Q: How does a binder grip a site where nonpolar side chains and exposed backbone lie among charged residues? The target is a hydrolase from Pseudomonadota, and the binder is a 78-residue minibinder.

Target sequence: MNTTRPKTIFVDVDDTLVRSVGQTRIPMAAVIAHIRRLHDAGHLLYLWSSGGADYARASAEELGIAHCFQAFLPKPQAYIDDQAVADWRFCRHILPANSGEIE

Starting binder: QSLIALYIDLAYYLAQGDFKKAKETLRKILKALPGKESAIEVGKHAGSYYLADLAGDPELQKRAEAAINEVIEEFKAQ

Predicted complex (target, then binder):
Amino acid sequence: MNTTRPKTIFVDVDDTLVRSVGQTRIPMAAVIAHIRRLHDAGHLLYLWSSGGADYARASAEELGIAHCFQAFLPKPQAYIDDQAVADWRFCRHILPANSGEIE
Amino acid sequence: QSLIALYIDLAYYLAQGDFKKAKETLRKILKALPGKESAIEVGKHAGSYYLADLAGDPELQKRAEAAINEVIEEFKAQ
């Protein structure tokens, strides 16, 4: 029996999977490793960015984890819903440093 | 070997306590980056990020920090 139920998880690119320093993008290795574990555990992962879907896909390809994601999306500038995201009972905001809190 | 792959290897070797390979990998990263001062800045940031991931094992973190600092100082002296 799984220790957790499969979840739908949205993952950010900048300051989550990579950080830009000078002329290079430094991969956040621990977060990337955990993304692979979440994928292997059967979770449904989506990668999104304010830089757009193509940027998200290219970033995941560069990091060797594009296969972990169901889709690549822009971050929304608006969402139409009868409830604010803060009131969603089943959605967590997890900082990249705490990625291991979701298994 | 791409620069991304070198960073990933560095993080892995530090976490495994393989400081010989970690130092070799960091030297490759620094040599691949343009500009000595910029390379030192990048090396320090990458080190900081990967050391933060080792906070749960303070003895490993201390040894990893020593290995990173050794390579940075070595590179500065060149």

A: It has to cover the nonpolar surface without stranding polar groups away from water. The target offers V21, T24, I26 and P27 on strands, M28 in a loop, and A29, A30, I32 and L63 on helices, with R19 and E62 among their charged neighbours. All structures and binding effects here are computed, and none is measured.

Q: The first step combines E41Y, V42T, Y49M and Y50L in the binder's third helix. What happens?

A: Predicted affinity decreases sharply. Originally, binder E41 touches target V21, V42 rests on V21, T24 and I26, Y49 covers R19, I26 and M28, and Y50 hydrogen-bonds to the P27 backbone. The variant has no reliable placement, and no single substitution can be blamed. The start remains the incumbent, the best design so far.

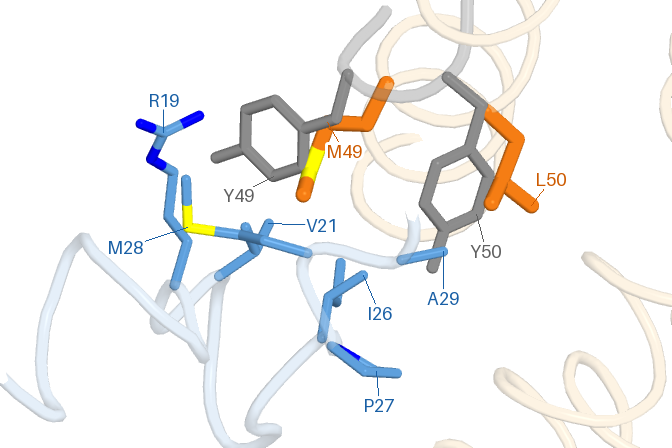
Y49M and Y50L near target R19, I26, P27 and M28, with old side chains gray, new ones orange and target residues blue. The close-ups each come from a single predicted structure, whose polar contacts are dashed; the text goes by what most predictions agree on, which may be fewer bonds.

Q: What about Y7V, in the first helix?

A: It is predicted to bind far worse. Binder Y7 lies against target I26 and P27 and hydrogen-bonds to T24. No dependable complex emerges with valine, which is probably too short to cover that surface.

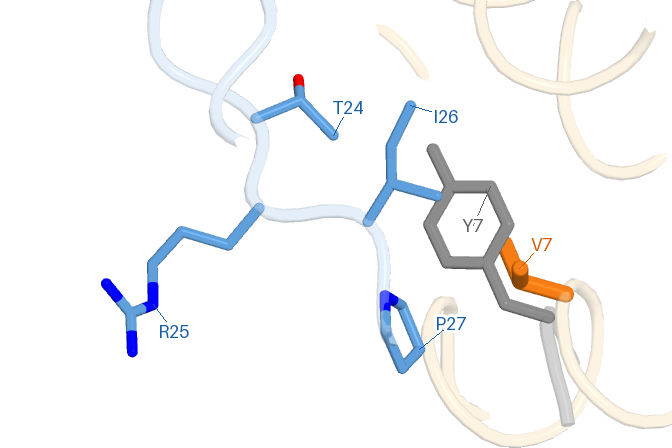
Y7V beside target T24, I26 and P27.

Q: And D53M, in the third helix?

A: This is expected to be a much weaker binder. The aspartate sits against target A30. Methionine might seem a natural partner for alanine, but its position is uncertain, and the original contact does not explain the loss.

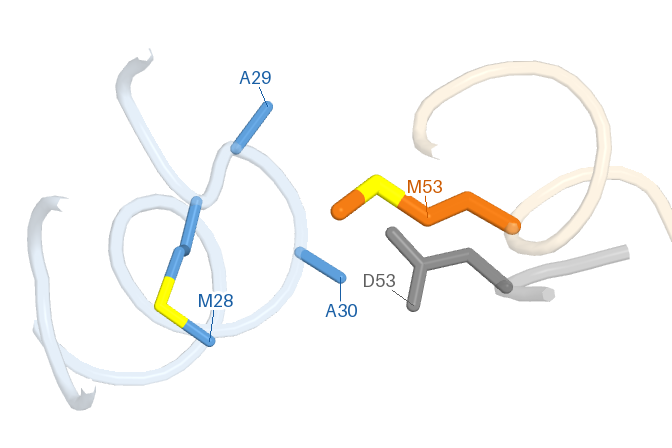
D53M near target M28, A29 and A30.

Q: How does Y50T fare on its own?

A: It is predicted to diminish binding greatly. Threonine keeps a hydroxyl, but presumably cannot carry it out to the target's P27 backbone as tyrosine does. Its own contacts cannot be assigned.

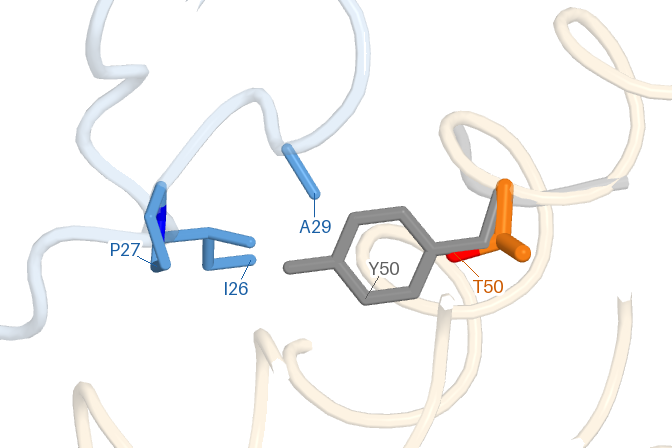
Y50T with target I26, P27 and A29.

Q: What does Y7K do?

A: Predicted affinity decreases steeply, with no convincing bound arrangement. Lysine has length, but a flexible, charged chain is probably a poor replacement for a ring over target I26 and P27.

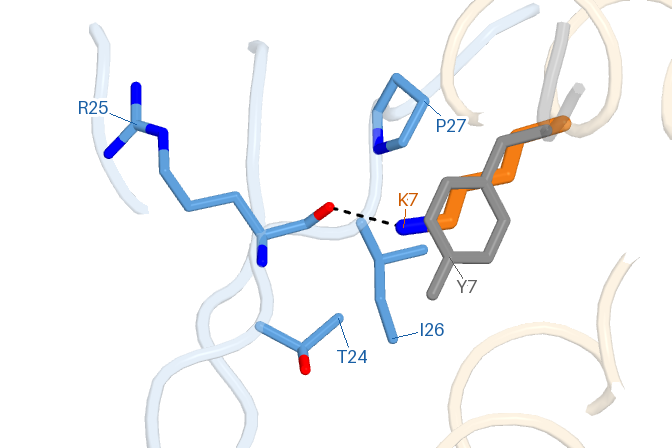
Y7K near target T24, I26 and P27.

Q: Suppose the substitution is D53A?

A: The variant is predicted to bind much worse. How alanine would meet target A30 is unclear. Since small and large nonpolar replacements both lose, the aspartate's charge or polarity may matter.

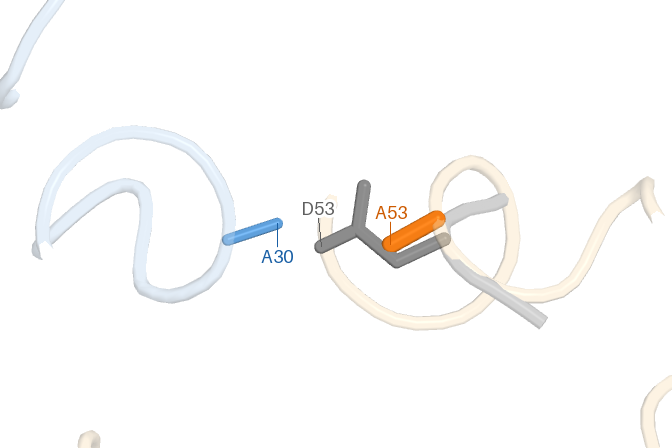
D53A beside target A30.

Q: What comes of I8F, in the first helix?

A: It is predicted to boost binding, and this variant becomes the incumbent. Phenylalanine keeps isoleucine's contacts with target P27 and A29 and also reaches I32. Binder I4 loses touch with target P27 and L63, but the ring's wider nonpolar coverage seems to outweigh that.

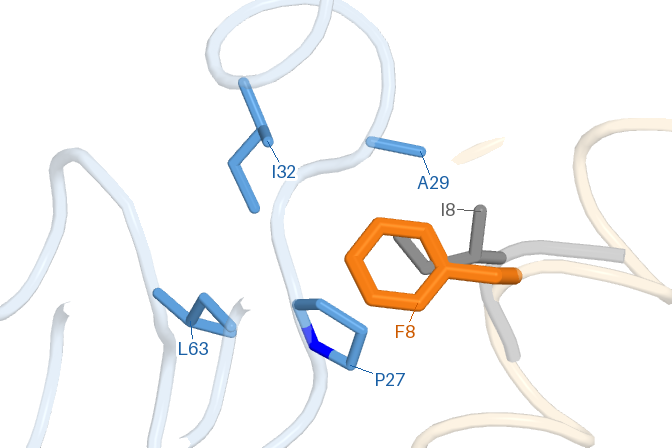
I8F among target P27, A29, I32 and L63.

Q: With F8 in place, what about Y50F?

A: Predicted affinity decreases by a wide margin. The ring now rests on target I26, but without a hydroxyl it cannot hydrogen-bond to the P27 backbone. Proline has no backbone NH, so tyrosine presumably donates to its carbonyl, an interaction that packing alone apparently cannot replace.

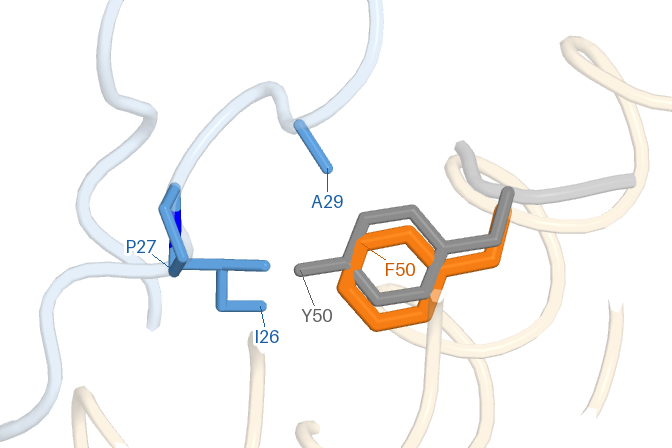
Y50F beside target I26, P27 and A29.

Q: The next step joins I4A, F8D, A46Y and Y50E. How does it compare?

A: It is expected to be a far weaker binder. In the incumbent, binder I4 touches target E62 and binder A46 touches I26, while F8 and Y50 engage the surface around P27. The variant cannot be placed with confidence. Carboxylates may suit that nonpolar patch poorly, and tyrosine may crowd position 46, but these effects cannot be separated.

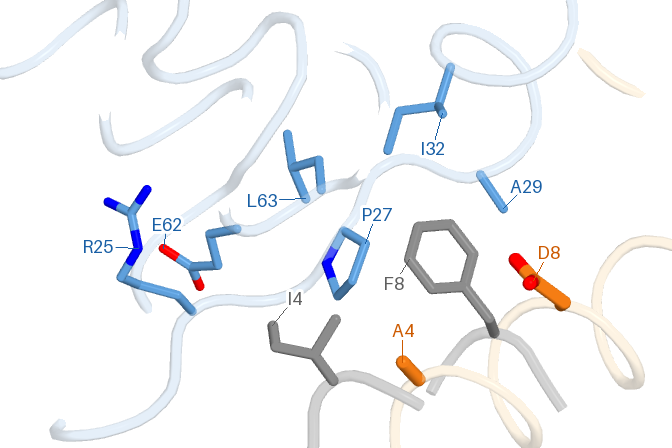
F8D and I4A near target P27, I32, E62 and L63.

Q: And V42A, in the third helix?

A: Predicted affinity increases, so A42 joins F8 in the incumbent. Valine sits against target V21 and T24, whereas alanine only grazes those residues and I26. The lighter contact does not explain the gain.

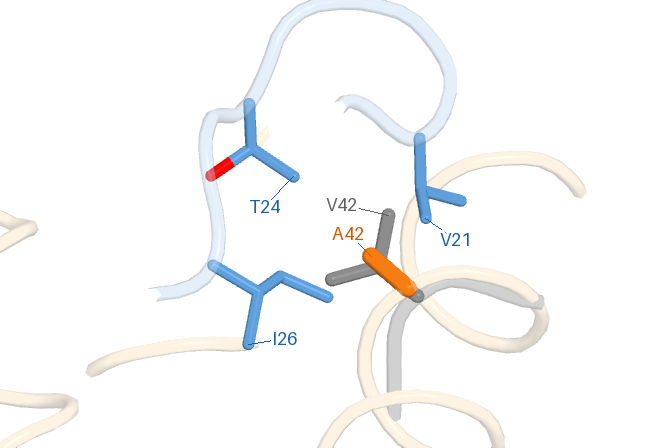
V42A facing target V21, T24 and I26.

Q: What happens with D53V?

A: It is predicted to diminish binding severely. Valine still meets target A30, but binder Y49 loses target I26 and binder Y50 loses target A29. Aspartate may therefore help seat this helix in a way the nonpolar replacements do not.

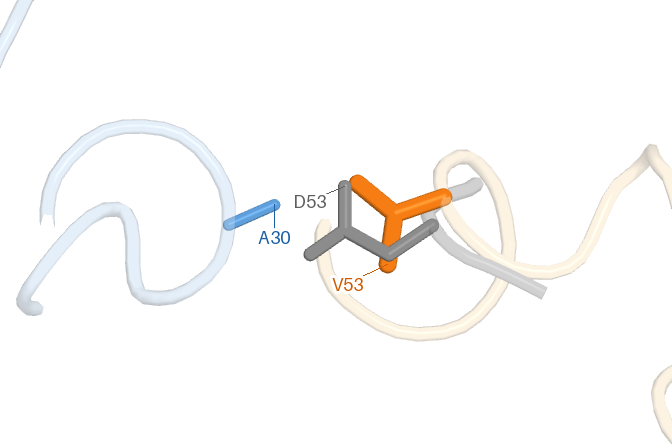
D53V next to target A30.

Q: How about Y50R?

A: This variant is predicted to bind far worse. The incumbent's Y50 both bonds to the target's P27 backbone and leans on A29. Arginine gives no trustworthy complex. It can donate hydrogen bonds, but its charge and flexibility probably fit this spot badly.

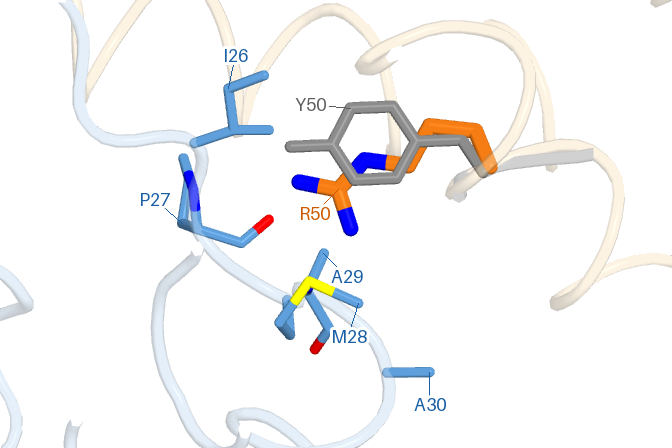
Y50R laid onto the earlier design's pose, near target I26, P27 and A29.

Q: And Y50W?

A: Predicted affinity again decreases greatly, and the binding geometry is unresolved. Tryptophan is aromatic and has a donor, but its bulkier ring likely presents that donor at an unsuitable position for target P27.

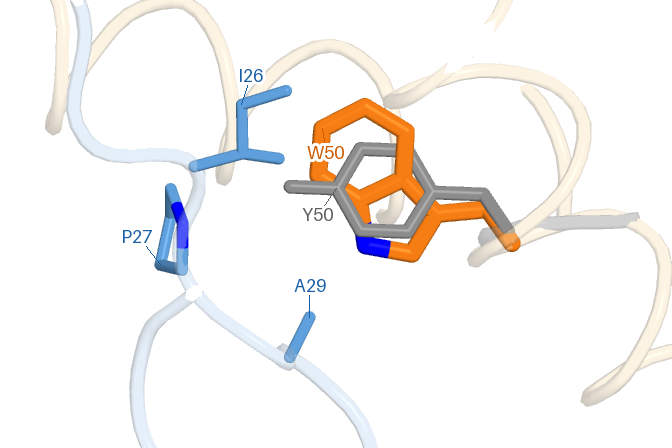
Y50W overlaid on the earlier design's pose, with target I26, P27 and A29.

Q: What follows from Y7I, F8W, P34T and H45K together?

A: The combination is expected to be a much weaker binder. It alters both first-helix rings that lie on target P27, along with the binder's loop residue P34, which touches target Q23, and its third-helix H45, which touches V21. The new contacts are uncertain. Losing the ring at position 7 may contribute, though this step does not isolate it.

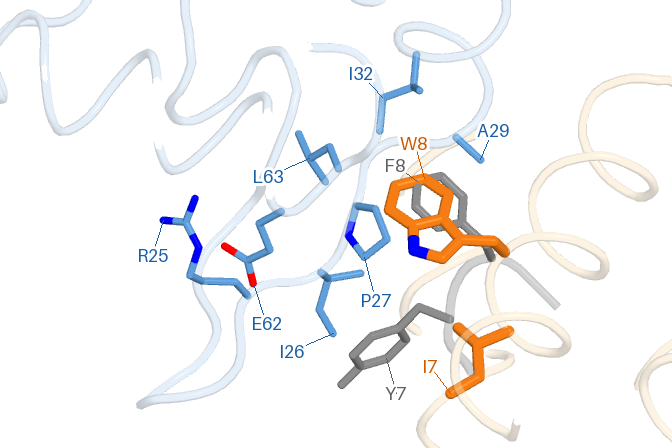
F8W and Y7I near target I26, P27, I32 and L63.

Q: What about Y7F, F8Y, Y12D and A42V?

A: Together they are predicted to boost binding, and all are carried forward. Binder F7 gives up the hydrogen bond to target T24 but still covers T24, I26 and P27. Binder Y8 keeps target P27 and I32, loses A29, and gains both packing against L63 and a hydrogen bond to its backbone. The restored V42 presses on target V21, T24 and I26, while binder position 12, in the first helix, makes no consistent contact before or after. The new backbone bond is a plausible contributor, but the credit belongs to the set.

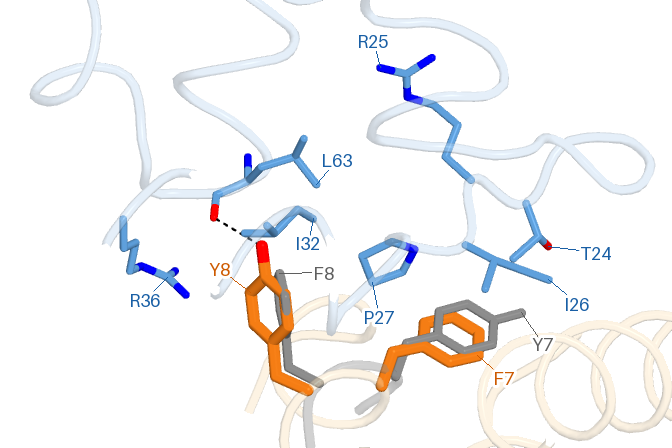
F8Y and Y7F with target T24, I26, P27, I32 and L63.

Q: On that background, what does Y50G do?

A: It is predicted to bind much worse, so the incumbent stands. Glycine leaves nothing to reach target P27 or A29 and may also loosen the helix. No well-defined complex results.

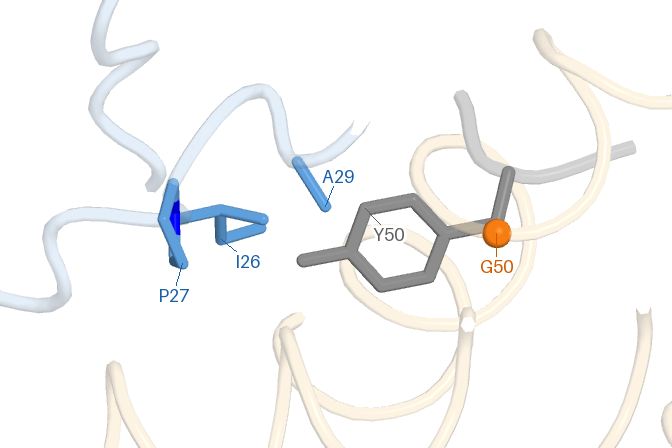
Y50G placed on the earlier design's pose, beside target I26, P27 and A29.

Q: Which design is best overall?

A: The one that differs from the start by Y7F, I8Y and Y12D, with valine back at position 42. It is predicted to bind far better than the start, and its interface is modelled with confidence.

Final binder: QSLIALFYDLADYLAQGDFKKAKETLRKILKALPGKESAIEVGKHAGSYYLADLAGDPELQKRAEAAINEVIEEFKAQ

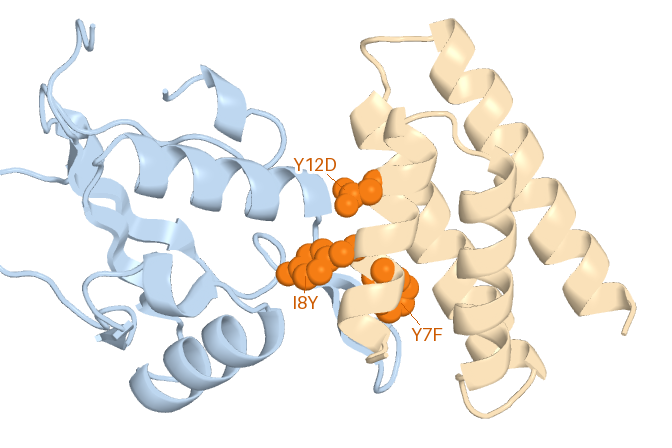
The whole final complex, with the target pale blue, the binder pale orange and side chains that differ from the start as orange spheres.

Q: So what does this target want from a binder?

A: The predictions favor aromatic rings around target I26 and P27, with hydroxyls placed where they can reach backbone. Binder position 50 favors tyrosine over every replacement tried, even phenylalanine. Position 7 appears to need a ring, although its hydroxyl is dispensable in the best design. At position 8, phenylalanine improves on isoleucine and reaches target I32, and the best design has a tyrosine there that bonds to the target's L63 backbone.

The predictions also favor keeping binder D53, for reasons its contacts only partly suggest. Position 42 accommodates alanine or valine, while binder H45, A46 and Y49 cover target V21, I26 and M28, though none of those three is varied alone. The changes to avoid are replacing Y50, putting a small or charged side chain at position 7, and making position 53 nonpolar simply because it faces an alanine.